Side-chain chemistry of a minibinder against a Panacea domain protein

A histidine on one of the target's helices met three binder side chains at once: an arginine, an aspartate and a leucine. The target was the antitoxin SocA-like Panacea domain-containing protein from Fusobacterium, and its partner was a 69-residue minibinder with two helices joined by loops and two strands. All structures and binding outcomes described here were computed rather than measured.

Target sequence: MEKIVDIAKYLSKKYFSEKGELIDEMKLHKITFFIQKESFSRYGEPMFEEDFEGWKLGPVCRAIRKDFEKIQKFKDKVFLEKENIEIVDFIFEKYKDMNSYELSHLTHLEYSWIKSRIGIENGENGNVIISKEDIFLDAKELNS

Starting binder sequence: SAKREARREVLEKVRQQAEAIANGERSAADFGQRYGRDENGRIHPLTDAQVRRDYREFAERLDRALARL

In silico complex, binder last:
Amino acid sequence: MEKIVDIAKYLSKKYFSEKGELIDEMKLHKITFFIQKESFSRYGEPMFEEDFEGWKLGPVCRAIRKDFEKIQKFKDKVFLEKENIEIVDFIFEKYKDMNSYELSHLTHLEYSWIKSRIGIENGENGNVIISKEDIFLDAKELNS
Amino acid sequence: SAKREARREVLEKVRQQAEAIANGERSAADFGQRYGRDENGRIHPLTDAQVRRDYREFAERLDRALARL
């Protein structure tokens, strides 16, 4: 089980190495969401314990928001398990060149996010937890 | 079972919401600017028609999932 902040640090460093610029926060939220979905798809298990909330522009993890400045500084050594790096790199390659609002749109087409928005009106951010069970459903039953 | 019936009910609610957007009965504009990708990988703003098509395709995936329950 990884910590989402460690995954975010790995992604941020990889993005900077490839693009020469800092990854924006919205992209981190969406890529880590798809990493969790992919972990469920391949292994039936979450990669990390932290939950997402169903915000207006897609899933948001509060741990990433809290530590976002720290994530971008690259001063910590990050260790991820080898099997998890394979998933992280696969999802990074898939989404690294997408605009953050394009990623937002893709997450708006996920059952788990839509469910978290039921009863939320008129552009409110909301704060409903996106359960791991719902992300599992996205990955295993709705992925095609 | 009670778990299967509860899952079916929630899936149907999500499908109905997606279909309302697909049919133009509910606006996706409250979710902000929408972007997609063309055949050459270029990022483009989505038109309302393109957004509705994406939600139609998603609703069809939910129909298939409901049929398996």

That histidine was His105, and its binder partners were Arg34, Asp54 and Leu46. Nearby, the binder's helices covered the target's Leu109, Tyr111 and Ile114, while its strands lay against the stretch from Asp97 to Glu102. Each candidate was made by mutating the template, meaning the best binder design so far, and was compared with it.

The first candidate, D54N, was a predicted downgrade to binding. In the template, Asp54 on the second helix hydrogen-bonded to the target's His105 and rested against Leu109. The variant could not be placed reliably on the target, so its contacts were unknown. Asparagine has nearly the shape of aspartate but no charge, which suggested that a carboxylate was the better partner for this histidine. Asp54 was kept.

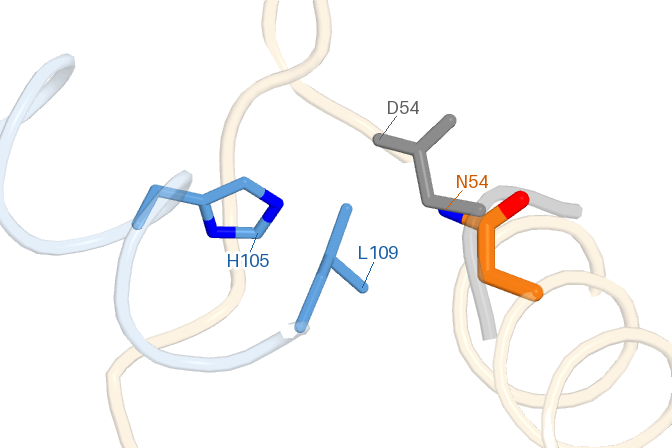
D54N beside target His105 and Leu109, with the old side chain in gray, the new one in orange and target residues in blue. Each close-up shows one of several predicted models, with close polar atoms joined by dashes; a bond that most other predictions lack is treated as absent in the text.

Modelling placed V14I+Y55N below the template. Val14, on the binder's first helix, had nestled among the target's Tyr111, Ile114 and Lys115. Tyr55, on the second, had hydrogen-bonded to the target backbone at His108 and leaned on Leu109. No dependable complex emerged for the variant. Isoleucine may have crowded its site, or asparagine may have been too short to replace tyrosine, but the effects could not be separated. Neither mutation was retained.

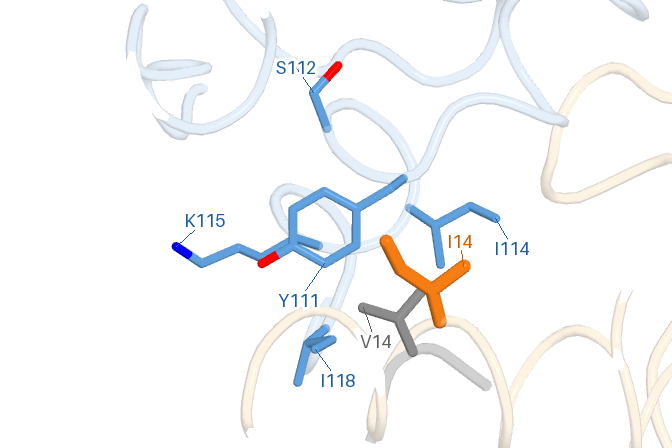
V14I, overlaid on the earlier design's pose, among target Tyr111, Ile114, Lys115 and Ile118.

Introduced into the binder, R37P+E60R left the predicted affinity about the same. Arg37, on the first strand, had formed a salt bridge with the target's Glu102 and a hydrogen bond to the backbone of Asp97, whereas proline simply lay against Glu102. Binder position 60 made no lasting contact with either side chain. The contacts did not explain why losing those polar bonds cost so little, and the template stayed as it was.

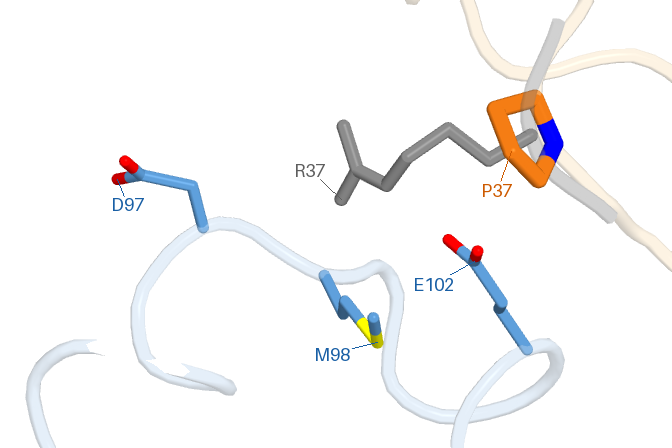
R37P near target Asp97, Met98 and Glu102.

The Q17E variant was predicted to bind more tightly than the template. On the first helix, glutamate touched the target's Ile114 just as glutamine had, while elsewhere the binder's Arg26 gained a hydrogen bond to the target's Asn122. The new charge formed no salt bridge with the target, so its benefit may have been indirect, perhaps a small change in how the binder sat. This candidate became the template.

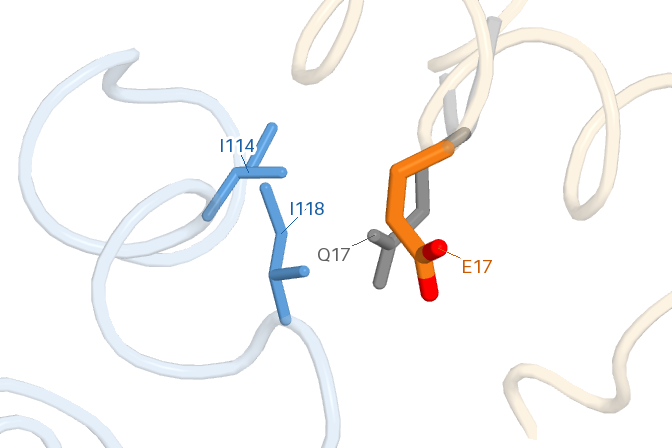
Q17E beside target Ile114 and Ile118.

Modelled in complex with the target, Y35W seemed no different as a binder. At this first-strand position, tyrosine and tryptophan both lay against the target's Tyr101 and Glu102. The larger ring found no additional partner, and Tyr35 remained.

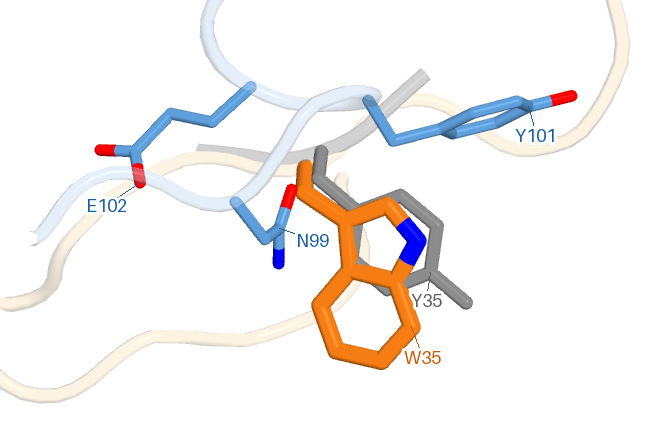
Y35W with target Asn99, Tyr101 and Glu102.

D30E+R61H amounted to a large downgrade in predicted binding. The binder's loop residue Asp30 had touched and hydrogen-bonded to the target's Asn122, and Arg61 on the second helix had bonded to the target backbone at Leu142. The variant had no trustworthy bound arrangement. Hydrogen bonds depend on distance and angle, so either lengthening the acid or replacing arginine with a shorter ring could have been responsible. Both mutations were dropped.

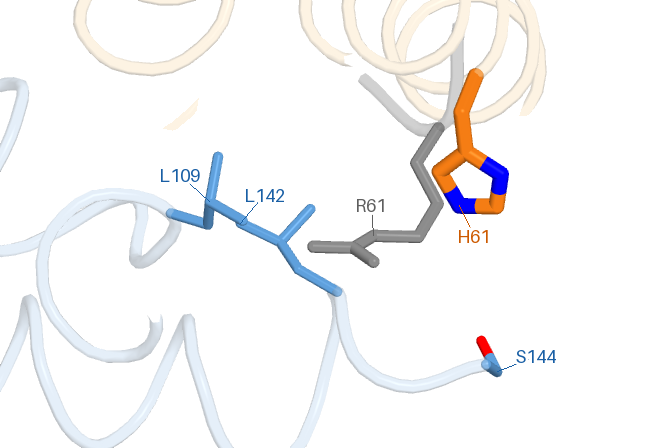
R61H, overlaid on the earlier design's pose, near target Leu109, Leu142 and Ser144.

The calculations ranked F31W+R61K above the template. In the binder's loop, Trp31 kept the contacts that phenylalanine had made with the target's His108 and Trp113. Lys61 preserved the hydrogen bond to the target backbone at Leu142 and also settled against that residue, although the bond from binder Arg26 to target Asn122 disappeared. A broader aromatic face or the lysine's added packing could have helped, but neither was tested alone. Both mutations entered the template.

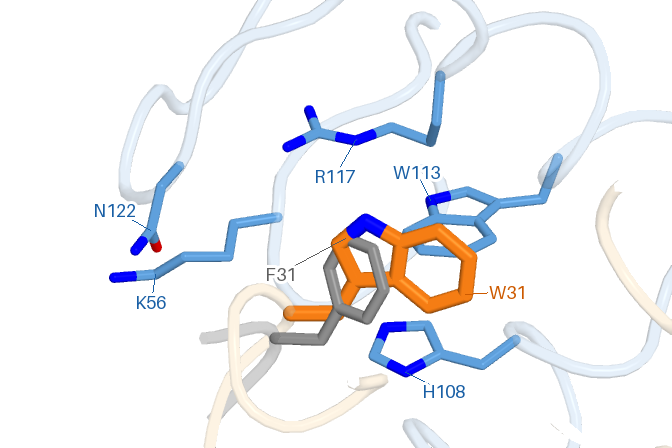
F31W among target Lys56, His108, Trp113, Arg117 and Asn122.

R34P gave a greatly improved computed affinity. Arg34, in the binder's loop, had lain against the target's His105 and His108 and hydrogen-bonded to both. Proline kept only a packing contact with His105, while the binder's Trp31 now also reached the target's Lys56. Because proline restricts the backbone, it may have held the loop in a shape suited to binding, a gain that could outweigh the hydrogen bonds of a flexible side chain. Pro34 was carried forward.

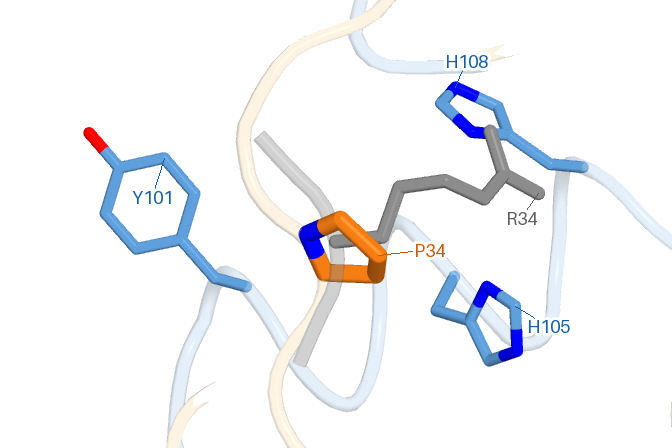
R34P beside target Tyr101, His105 and His108.

The R37Y variant was expected to bind far less tightly than the template. Arginine's links to the target's Asp97 and Glu102 were gone, and tyrosine only grazed Asn99 and Tyr101. Distant contacts shifted too: the binder's Trp31, for example, left the target's Lys56 and His108 for Ile114. Proline had been tolerated here in an earlier double mutant, so the lost salt bridge was an incomplete explanation. The bulky ring may have displaced the binder, or this later template may have relied more on Arg37, which was kept.

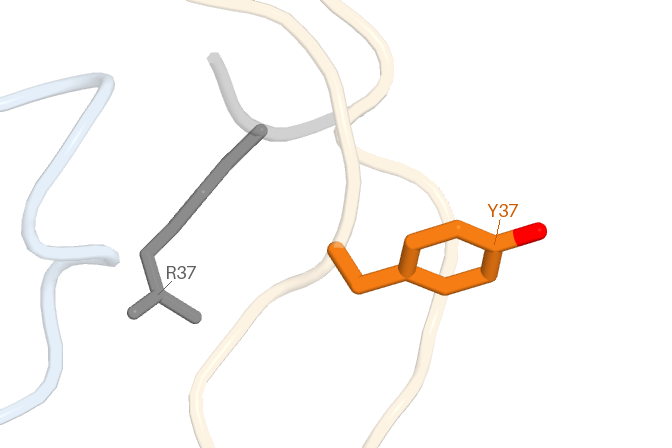
R37Y, with the old binder overlaid on the new pose and no target residue near enough to be drawn.

In the model, D54Y appeared to be a much weaker binder. No convincing complex was obtained once aspartate, with its hydrogen bond to the target's His105 and its contact with Leu109, was replaced. A similarly sized amide and a large aromatic ring had now both fared worse, consistent with a need for a compact, negatively charged side chain. The template was unchanged.

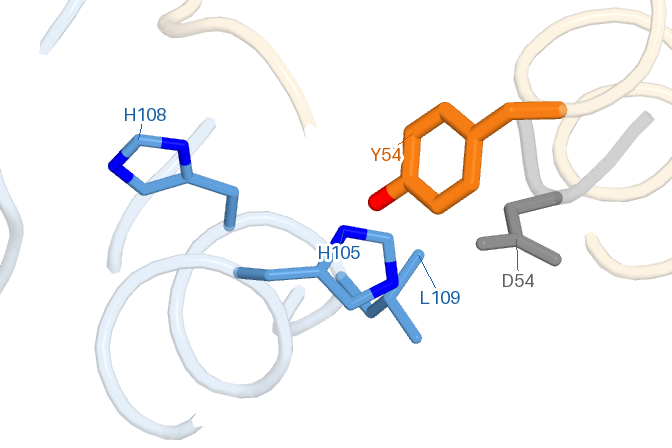
D54Y with target His105, His108 and Leu109.

R68E was a severe downgrade to predicted binding. Near the end of the binder's second helix, Arg68 had hydrogen-bonded to the target backbone at Glu141. The variant's position on the target was uncertain, but chemistry offered a likely reason: a glutamate side chain cannot donate that bond, and its charge could repel Glu141. Arg68 stayed.

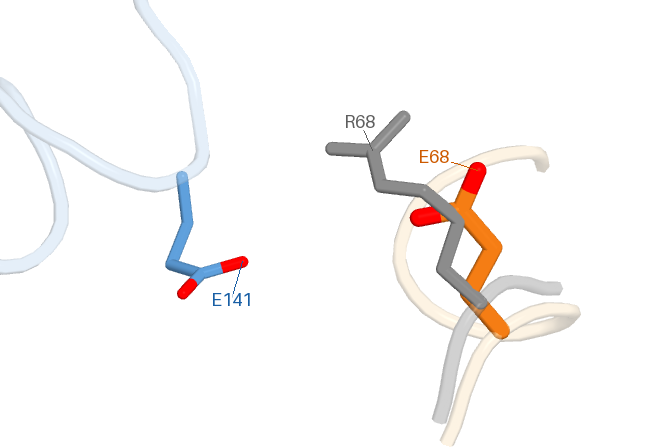
R68E, overlaid on the earlier design's pose, near target Glu141.

Prediction put F58V above the template. From the second helix, Phe58 had spread across the target's Leu109, Glu110, Tyr111 and Ile114, whereas valine touched only Leu109. Elsewhere, however, binder Glu17 gained contact with target Ile118, and binder Leu62 with target Tyr111. Removing the ring may have let both helices settle more comfortably on the surface. This candidate became the template.

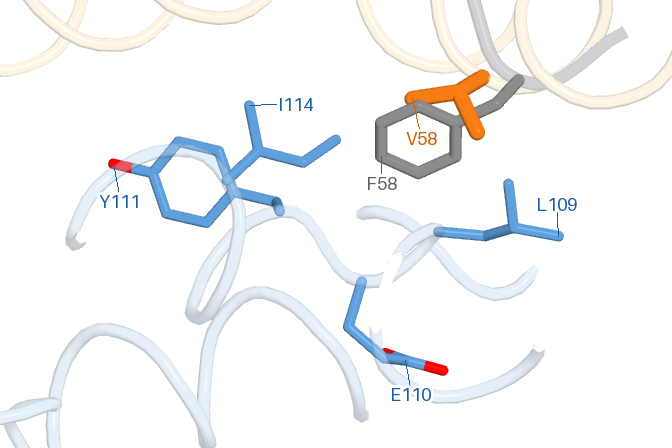
F58V against target Leu109, Glu110, Tyr111 and Ile114.

With Q33W, the modelled affinity was essentially conserved. The binder's loop residue Gln33 had only brushed the target's Tyr101, and tryptophan found no consistent partner. The contact between binder Glu17 and target Ile118 lapsed without evident cost. Extra hydrophobic surface apparently offered little at this peripheral position, and the mutation was not adopted.

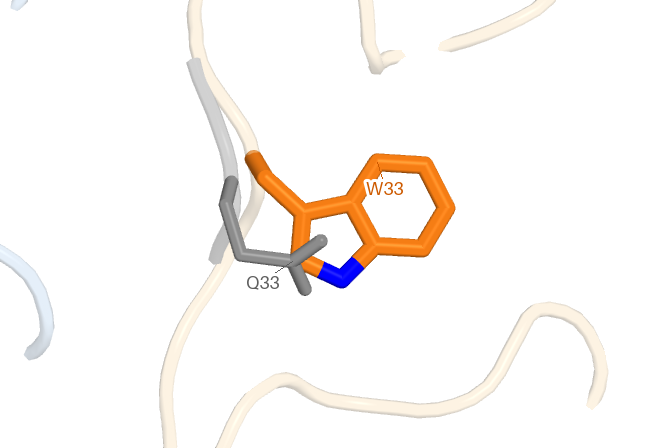
Q33W, with no target residue close enough to be shown.

The V14M+L46F variant was predicted to bind far less tightly than the template. Binder Val14 had fitted among the target's Tyr111, Ile114 and Lys115, and binder Leu46 had rested on His105. The variant yielded no reliable binding geometry. Both mutations added bulk, so crowding at either site was plausible. Position 14 was never changed alone, however, and its share of the loss remained unknown. The pair was discarded.

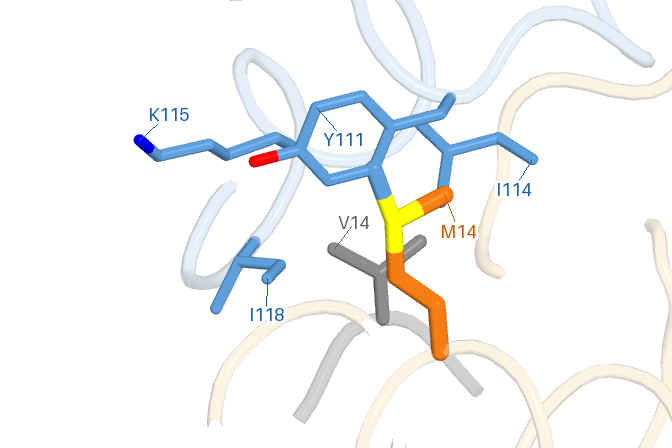
V14M among target Tyr111, Ile114, Lys115 and Ile118.

Modelled against the target, V58H looked like a much weaker binder. Histidine kept valine's contact with the target's Leu109, added a hydrogen bond to that residue's backbone and touched Glu110, while binder Glu17 lost target Ile118. Both rings tried at position 58 thus reached more of the target than valine, yet ranked lower. Bulk probably hindered the fit, and partly burying a polar ring may have added a further cost. Val58 was retained.

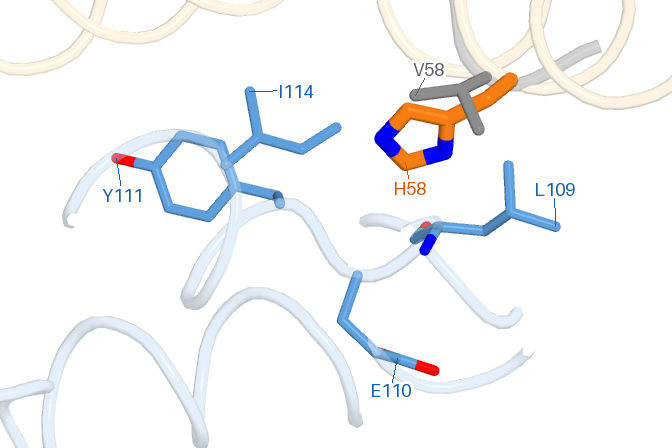
V58H beside target Leu109, Glu110, Tyr111 and Ile114.

Y35F was a neutral mutation for predicted binding. Phenylalanine lay against the target's Tyr101 and Glu102 as tyrosine had, suggesting that the hydroxyl group contributed little. The template kept Tyr35.

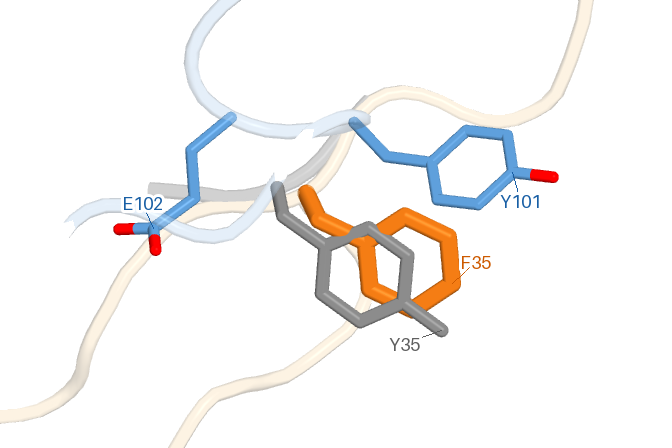
Y35F against target Tyr101 and Glu102.

The best design overall was the candidate produced by F58V. It carried Q17E+F31W+R34P+F58V+R61K and was predicted to bind far better than the starting binder.

Final binder sequence: SAKREARREVLEKVRQEAEAIANGERSAADWGQPYGRDENGRIHPLTDAQVRRDYREVAEKLDRALARL

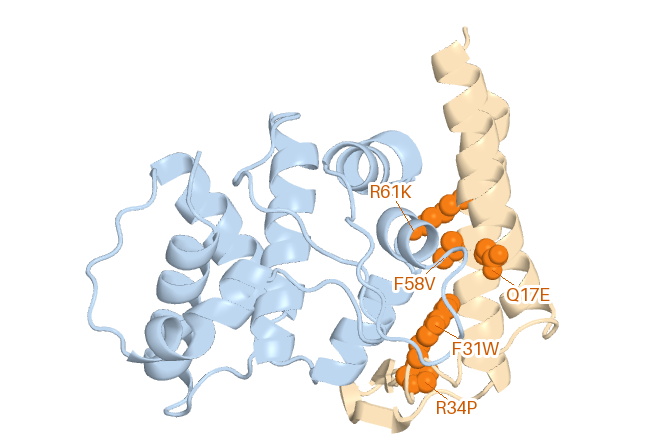
The whole final complex, with the target in pale blue, the binder in pale orange and the side chains that differ from the start as orange spheres.

Around the target's His105, His108 and Leu109, the predictions favored a binder with aspartate at position 54 and proline at 34, accompanied by Leu46 and Tyr55. The binder's Trp31 supplied an aromatic face to the target's Lys56, His108 and Trp113, although its benefit was never separated from that of Lys61. Across the target's Leu109, Tyr111 and Ile114, the favored design used aliphatic side chains: Val10, Leu11, Val14, Leu62 and a compact valine at 58. At the edges, it had glutamate at 17, Asp30 facing the target's Asn122, and arginines at 37 and 68 reaching the target backbone at acidic residues. Tyrosine, phenylalanine and tryptophan served about equally at binder position 35.

The predictions disfavored asparagine or tyrosine at binder position 54, a ring at 58, tyrosine at 37 and glutamate at 68. They also disfavored V14I+Y55N, V14M+L46F and D30E+R61H, each judged only as a pair. At positions 34 and 58, they preferred a smaller side chain that touched less of the target itself while other binder residues gained contact.